# Shaping a nanobody interface against YoeB

The target is YoeB, a putative mRNA interferase from bacteria. Its binding site is a stretch of strands and neighboring loops, and the binder is a 115-residue nanobody.

Target sequence: MIYTIITSKSAEDVIKKWKKSNPKLFKKYQKIYHELVDHPRTGIGHPEALVGGNSILYSRHITAHDRIIYEIHDDVITVLILDVEGHYNDK

Starting nanobody: QLQLVESGGGLVQAGGSMRLSCAASRNIDIYTMGWHRQAPGKQRELVAKIIQDQPFYADSVKGRFTISRDNTKNTVYLQMNSLKVEDTAVYYCAARRFGYSRYYWGQGTQVTVSS

A model of the two together, with the target as the first chain:
Amino acid sequence: MIYTIITSKSAEDVIKKWKKSNPKLFKKYQKIYHELVDHPRTGIGHPEALVGGNSILYSRHITAHDRIIYEIHDDVITVLILDVEGHYNDK
Amino acid sequence: QLQLVESGGGLVQAGGSMRLSCAASRNIDIYTMGWHRQAPGKQRELVAKIIQDQPFYADSVKGRFTISRDNTKNTVYLQMNSLKVEDTAVYYCAARRFGYSRYYWGQGTQVTVSS
Repeated sequence: MIYTIITSKSAEDVIKKWKKSNPKLFKKYQKIYHELVDHPRTGIGHPEALVGGNSILYSRHITAHDRIIYEIHDDVITVLILDVEGHYNDK
Repeated sequence: QLQLVESGGGLVQAGGSMRLSCAASRNIDIYTMGWHRQAPGKQRELVAKIIQDQPFYADSVKGRFTISRDNTKNTVYLQMNSLKVEDTAVYYCAARRFGYSRYYWGQGTQVTVSS
């Protein structure tokens, strides 16, 4: 129900840069973050289960060109944010 | 592909301690690593997992067991303290690469806790 969020180091670095360089994008990230805590499979940015991710791996759009890629660990009620600029190969 | 080899199991008296090791055949810093166990006639259950550097534990082992990883040695550990007879099981190392659904499993190591 209430998910713990863990963020990869690479994603953390990008998000820290957004806080300074792109406050509007950071605010959208914060809204997505809140949804990941509460309902990780639904919300803004068109949450989509990725092919080959077996309903564990999801993406959401944050800009026209960038996606947030994350894993849902229901067994420990945790979301791992893997990538926020499309560094991960979804296939 | 990824191979996992457990060691450190054996016979121990209740109240005792034991450390399990899981050696991986390659770098583990992009994997979620964990320990599961299966007692006779029971389903395999999660004991502990470590996501990046954050550990998580089953309620039955909290405060008694500690999972850790050493990425320089490609090794994951399970320190088991205050062992109980009900901890008797085959313990399996498990790994899943970030962003993938496939699990890799070791062959398991027997832990037997005697009263």

The structures and outcomes described here come from prediction rather than measurement. Numbering runs sequentially along each chain and follows no antibody scheme.

The target's strands present hydrophobic I6, L80 and L82, along with T78, E71 and H73. Its loops add S8, D75, V76 and several residues from G52 to I56. At the start, the nanobody's CDR2 loop lies over target I6 and reaches D75, while CDR3 meets E71, L80 and L82. Each variant is compared with the baseline, meaning the best design so far.

## CDR2 and its CDR3 neighbors

After K49N, the nanobody is predicted to bind far more loosely. Binder K49 forms a salt bridge with target D75, hydrogen-bonds to H73 and rests against V76. The variant cannot be placed reliably on the target, but a short, neutral asparagine presumably lacks the reach and charge for this role.

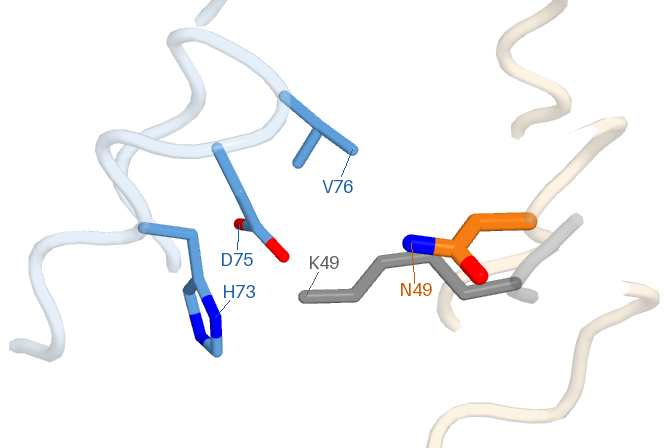
K49N beside target H73, D75 and V76, with the old side chain in gray, the new one in orange and target residues in blue. Throughout, dashed lines are the polar contacts of just the one model drawn; the text counts only contacts that most of the models share.

In the presence of Q52P and R97E, modelled binding appears greatly diminished. Binder Q52 lies against target I6 and hydrogen-bonds to the T7 backbone, whereas binder R97 only grazes target E71. Proline has no side-chain group for that hydrogen bond, but with two replacements and no dependable structure, the cause is uncertain.

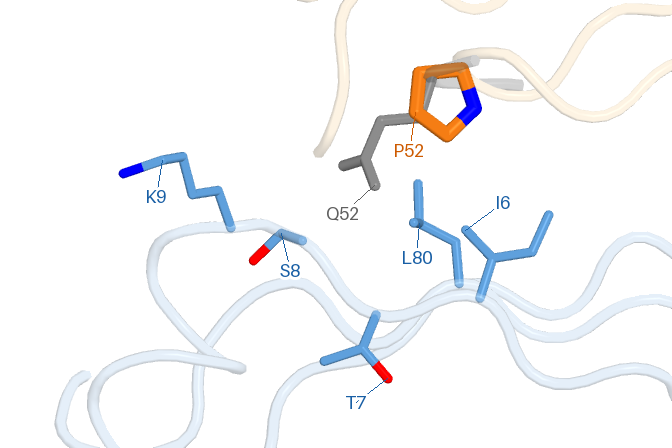
Q52P with target I6, T7, S8, K9 and L80.

The variant with R97E alone shows reduced predicted binding. Its placement is also uncertain, though a negative charge near target E71 could be repulsive. The decline is smaller than for the pair, suggesting that Q52P adds a cost of its own.

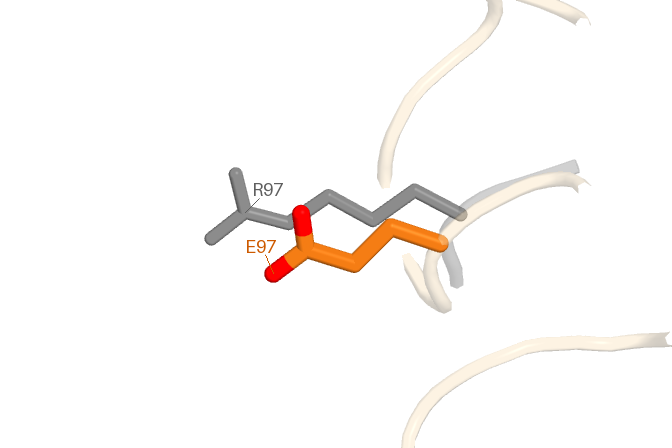
R97E, with no target residue close enough to be drawn.

It would seem that Q52E leaves predicted affinity lower. The glutamate keeps the contact with target I6, adds S8 and hydrogen-bonds to the backbone of K9 instead of T7. Binder D53 also gains a salt bridge with target K9. These contacts do not explain the decline, although partly burying a charge may cost more than they return.

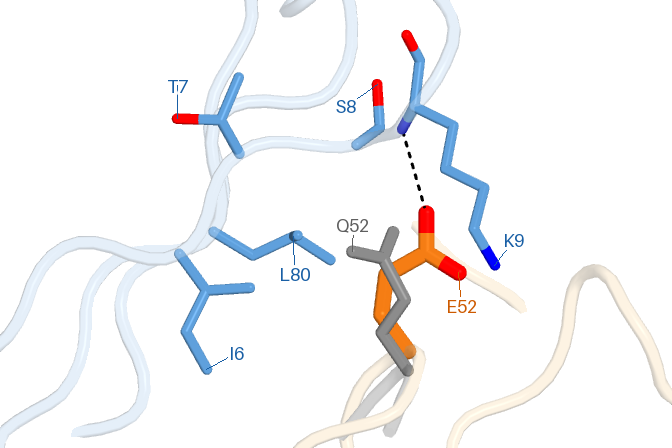
Q52E with target I6, T7, S8, K9 and L80.

Against the target, I51V with Y100N makes for a far worse predicted binder. Binder I51 nestles among target I6, H73, T78 and L80, while binder Y100 hardly reaches target E71. No trustworthy complex emerges. Both side chains shrink, so lost packing is plausible, but neither replacement can be singled out. The starting design remains the baseline.

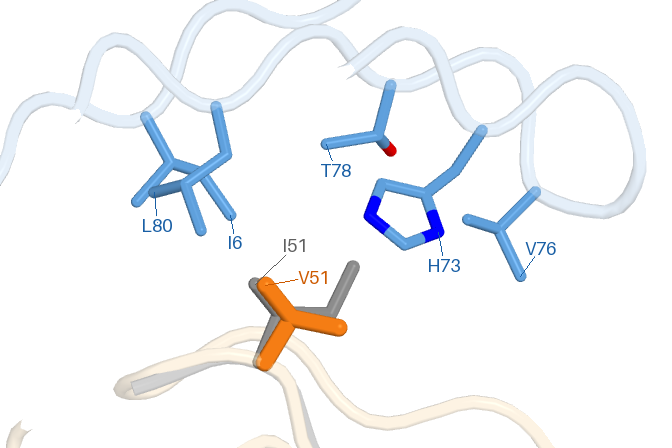
I51V among target I6, H73, V76, T78 and L80.

## The CDR3 tip

For F98M, the affinity prediction is an improvement over the baseline. Phenylalanine contacts target L80 and L82, while methionine here keeps only L80. Elsewhere, binder L46, K49 and Q52 gain packing against target D75, H73 and L80 respectively, and binder T32 leaves target H73. The flexible side chain may let the wider interface settle differently. F98M is carried forward.

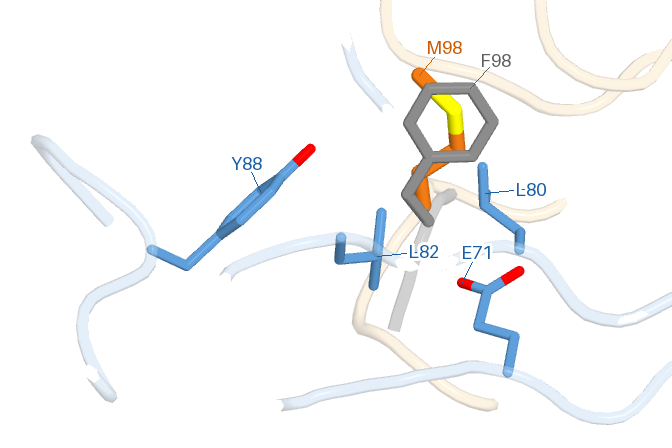
F98M with target E71, L80, L82 and Y88.

After Y100P, the nanobody is expected to bind much more loosely. Binder Y100 only brushes target L57 and E71, so lost contacts seem too small an explanation, and the variant has no reliable bound structure. Proline restricts the backbone and removes its amide hydrogen, which could distort CDR3. The tyrosine may also support the loop itself, consistent with the earlier pair containing Y100N.

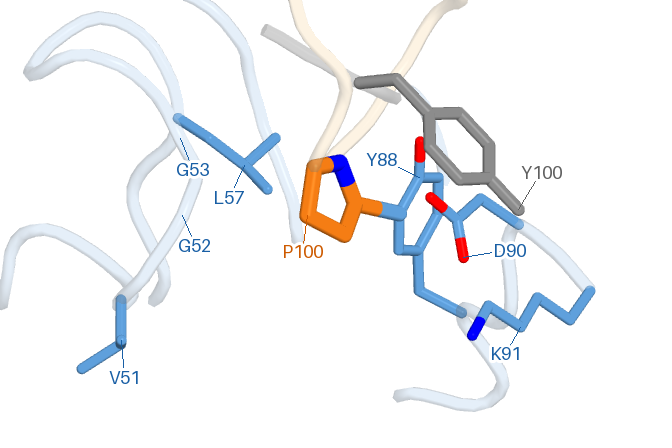
Y100P with target residues including G52, G53, L57 and Y88.

In the presence of M98N, predicted binding appears essentially unaffected. Asparagine touches target L80 as methionine does, although binder R96 loses its packing against target I56. This position apparently does not require a hydrophobic side chain. With no clear gain, the baseline keeps M98.

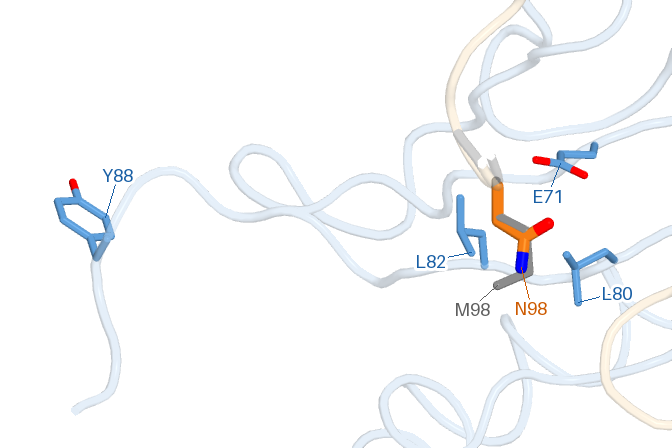
M98N with target E71, L80, L82 and Y88.

## Around target I6, L80 and D75

The variant combining Q52Y and Q54K shows improved predicted binding. Binder Y52 covers target I6, S8 and L80, as glutamine does in the baseline, and binder K54 retains the contact with target I6. Binder K49 loses its packing against target H73, and binder I51 its packing against target T78. A broad aromatic ring may suit this largely hydrophobic patch, and lysine's long hydrocarbon stem can pack too, but their contributions cannot be separated. Both join the baseline.

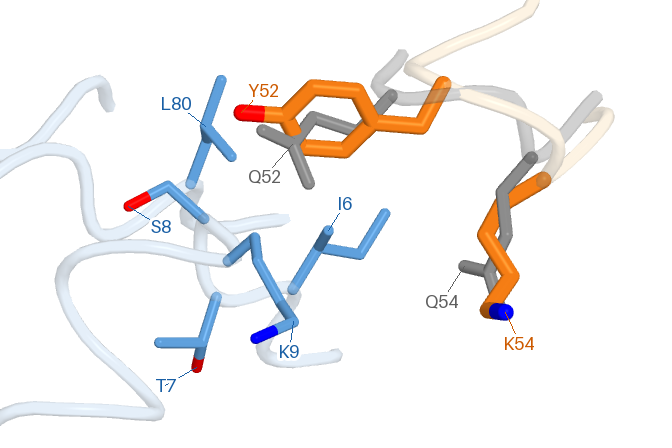
Q52Y and Q54K with target I6, T7, S8, K9 and L80.

It would seem that M98Y leaves computed affinity about where it was. Tyrosine takes over the contact with target L80, and the other contacts hold. The position evidently has room for a ring, but M98 stays.

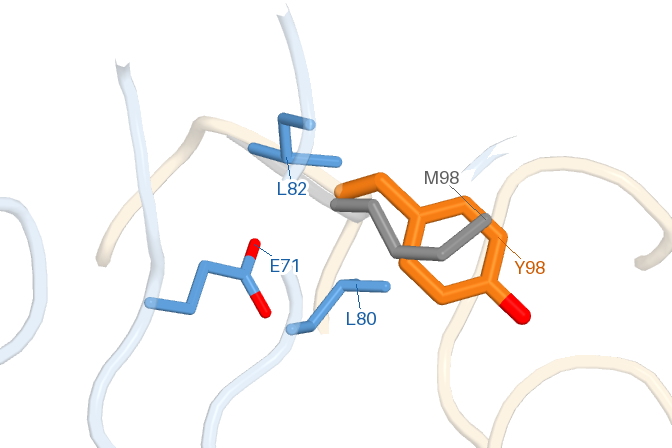
M98Y with target E71, L80 and L82.

Against the target, K49H makes for a much worse predicted binder. Lysine's salt bridge to target D75 and its contacts with H73 and V76 give way to a hydrogen bond with D75. The nanobody shifts, taking its I51 and F56 off target I6 and its L46 off target D75. Like asparagine, histidine is shorter than lysine and largely neutral, which suggests that reach and positive charge here help position the whole interface.

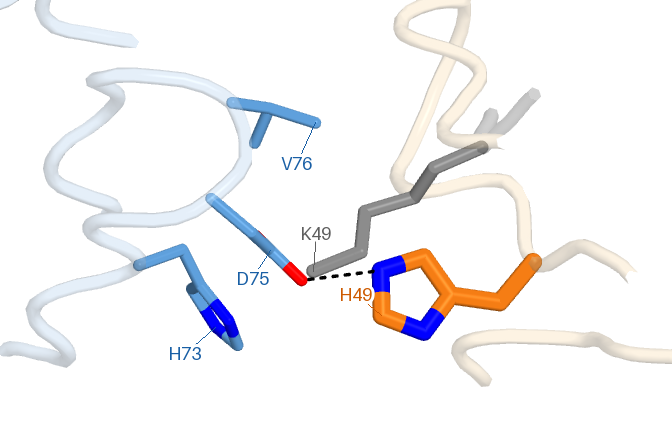
K49H with target H73, D75 and V76.

For M98F, the affinity prediction is a steep decline from the baseline. Restoring the original phenylalanine keeps target L80 and adds L82, so an extra contact need not mean a better design. The result agrees with the earlier gain from F98M, but the contacts do not explain it. Nor does ring size, since tyrosine is tolerated.

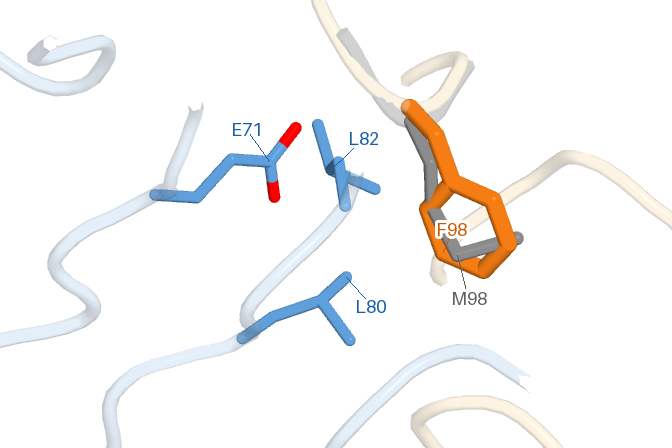
M98F with target E71, L80 and L82.

After Y52E, the nanobody is predicted to bind more loosely. Both side chains touch target I6, S8 and L80, so the difference probably lies in their chemistry. Glutamate now trails both glutamine and tyrosine, suggesting that a negative charge is unwelcome beside these hydrophobic target residues. Y52 stays.

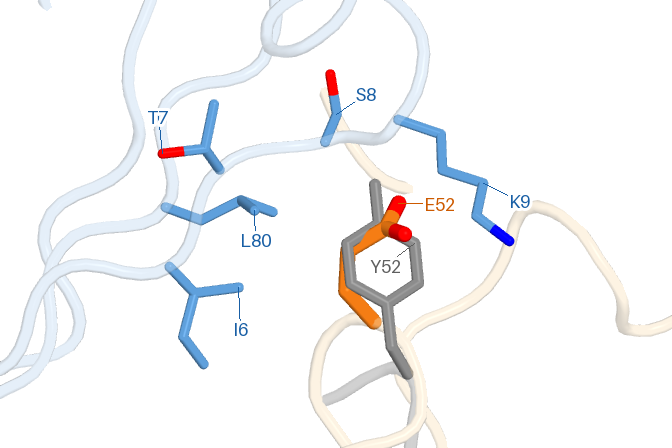
Y52E with target I6, T7, S8, K9 and L80.

## The CDR3 flanks and the target's strands

In the presence of Y103D, modelled binding appears enhanced. Neither residue makes a lasting contact with the target, so direct interactions offer no explanation. An effect on CDR3 shape or overall charge is possible. Y103D enters the baseline.

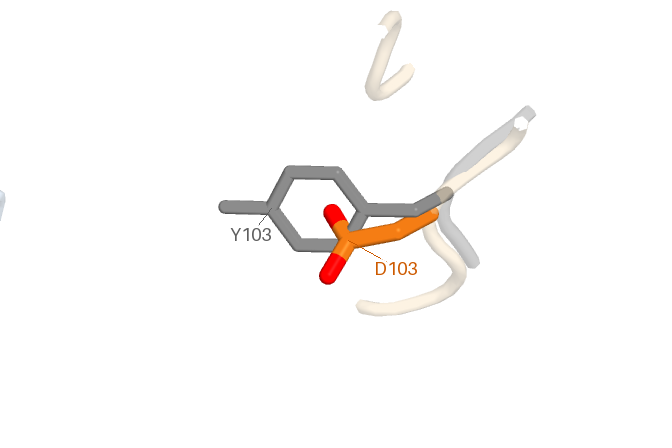
Y103D, with no target residue close enough to be drawn.

The F56V variant shows sharply reduced predicted binding. Binder F56 spans target I6, V76 and T78, whereas valine reaches only V76. Binder S101 also loses its packing against target G53. Valine is still hydrophobic, so the likely shortfall is size: it cannot bridge the patch that the ring covers.

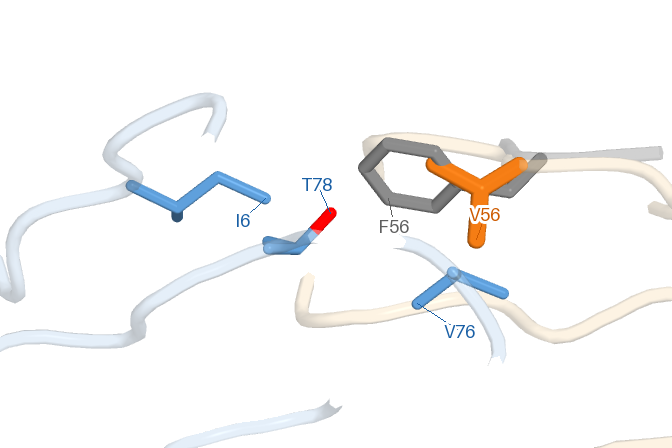
F56V with target I6, V76 and T78.

It would seem that R96F leaves expected affinity lower. Binder R96 forms a salt bridge with target E71 in the starting design, but in this baseline it only skims I56 and H73. Phenylalanine finds no stable contact at all. A rigid, nonpolar ring may be a poor match for the polar surroundings of target E71 and H73.

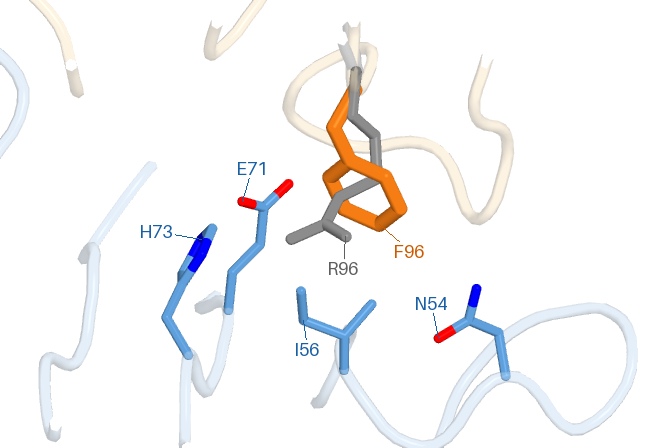
R96F with target N54, I56, E71 and H73.

Against the target, F56V with G99E makes for a far worse predicted binder. In the baseline, binder F56 covers target I6, V76 and T78, and the backbone of binder G99 hydrogen-bonds to target E71. The variant cannot be positioned with confidence. Glutamate might repel E71, but F56V alone already causes a large decline, so the effect of G99E is unknown.

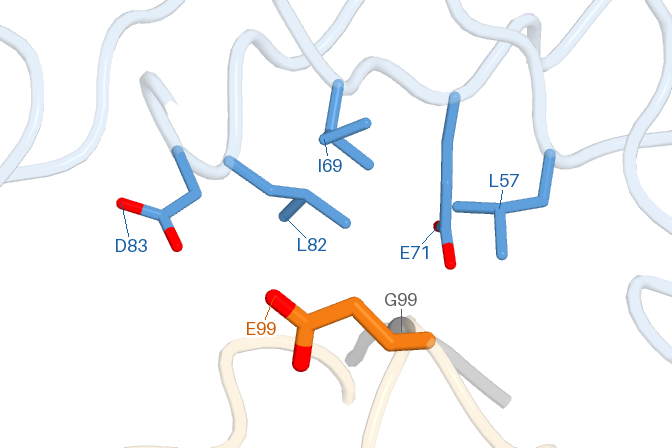
G99E with target L57, I69, E71, L82 and D83.

For R96Q, the affinity prediction shows no real departure from the baseline. Glutamine trades arginine's glancing contacts for a hydrogen bond to target E71. Binder S101 gains packing against target N54 but loses its hydrogen bond to the G52 backbone, and these changes may offset one another. Set beside R96F, this suggests that polarity matters more here than charge. R96 is retained.

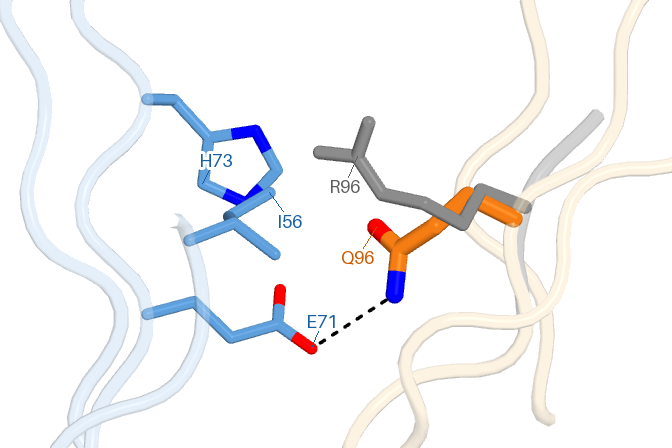
R96Q with target I56, E71 and H73.

After I51H, the nanobody is predicted to bind far more loosely. Binder I51 sits against target I6, H73 and L80, and the variant yields no credible bound arrangement. A flat, polar ring probably fits poorly where a branched hydrocarbon lies between hydrophobic neighbors. I51 stays.

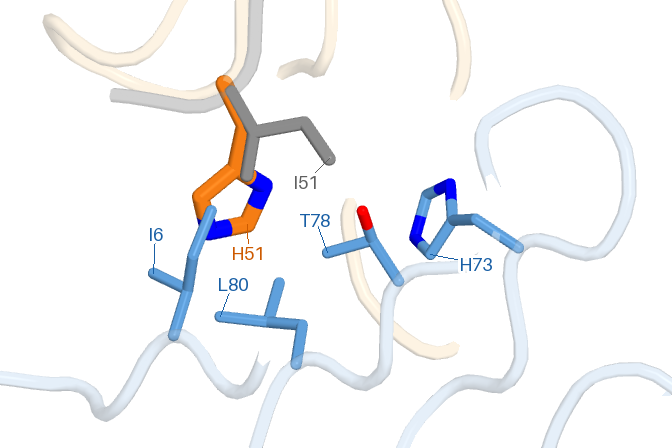
I51H, laid onto the earlier design's pose, with target I6, H73, T78 and L80.

## The whole interface

The best design carries Q52Y, Q54K, F98M and Y103D. It is predicted to bind far better than the starting nanobody, and its interface is modelled with confidence.

Final nanobody: QLQLVESGGGLVQAGGSMRLSCAASRNIDIYTMGWHRQAPGKQRELVAKIIYDKPFYADSVKGRFTISRDNTKNTVYLQMNSLKVEDTAVYYCAARRMGYSRDYWGQGTQVTVSS

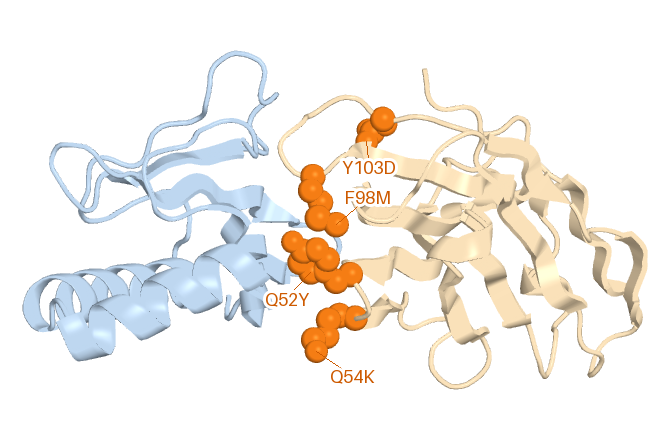
The whole final complex, with the target in pale blue, the binder in pale orange and the side chains that differ from the start as orange spheres.

Against YoeB, the predictions favor an interface carried by binder positions 49, 51 and 56. Position 49 suits a long, positive lysine that reaches target D75 and H73. Position 51 suits a branched hydrophobic side chain against target I6 and L80, and position 56 a large ring across target I6, V76 and T78. Beside them, binder Y52 and K54 are favored as a pair.

In CDR3, methionine is preferred to phenylalanine at 98, with asparagine and tyrosine doing about as well as methionine. Position 96 accepts polar arginine or glutamine, and aspartate is favored over tyrosine at 103 despite making no steady contact. The final design also keeps hydrogen bonds from the binder's G99 backbone to target E71 and from binder S101 to the target's G52 backbone.

The predictions argue against shorter, neutral residues at binder position 49, histidine at 51, valine at 56, glutamate at 52 or 97, phenylalanine at 96 or 98, and proline at 100 and probably at 52.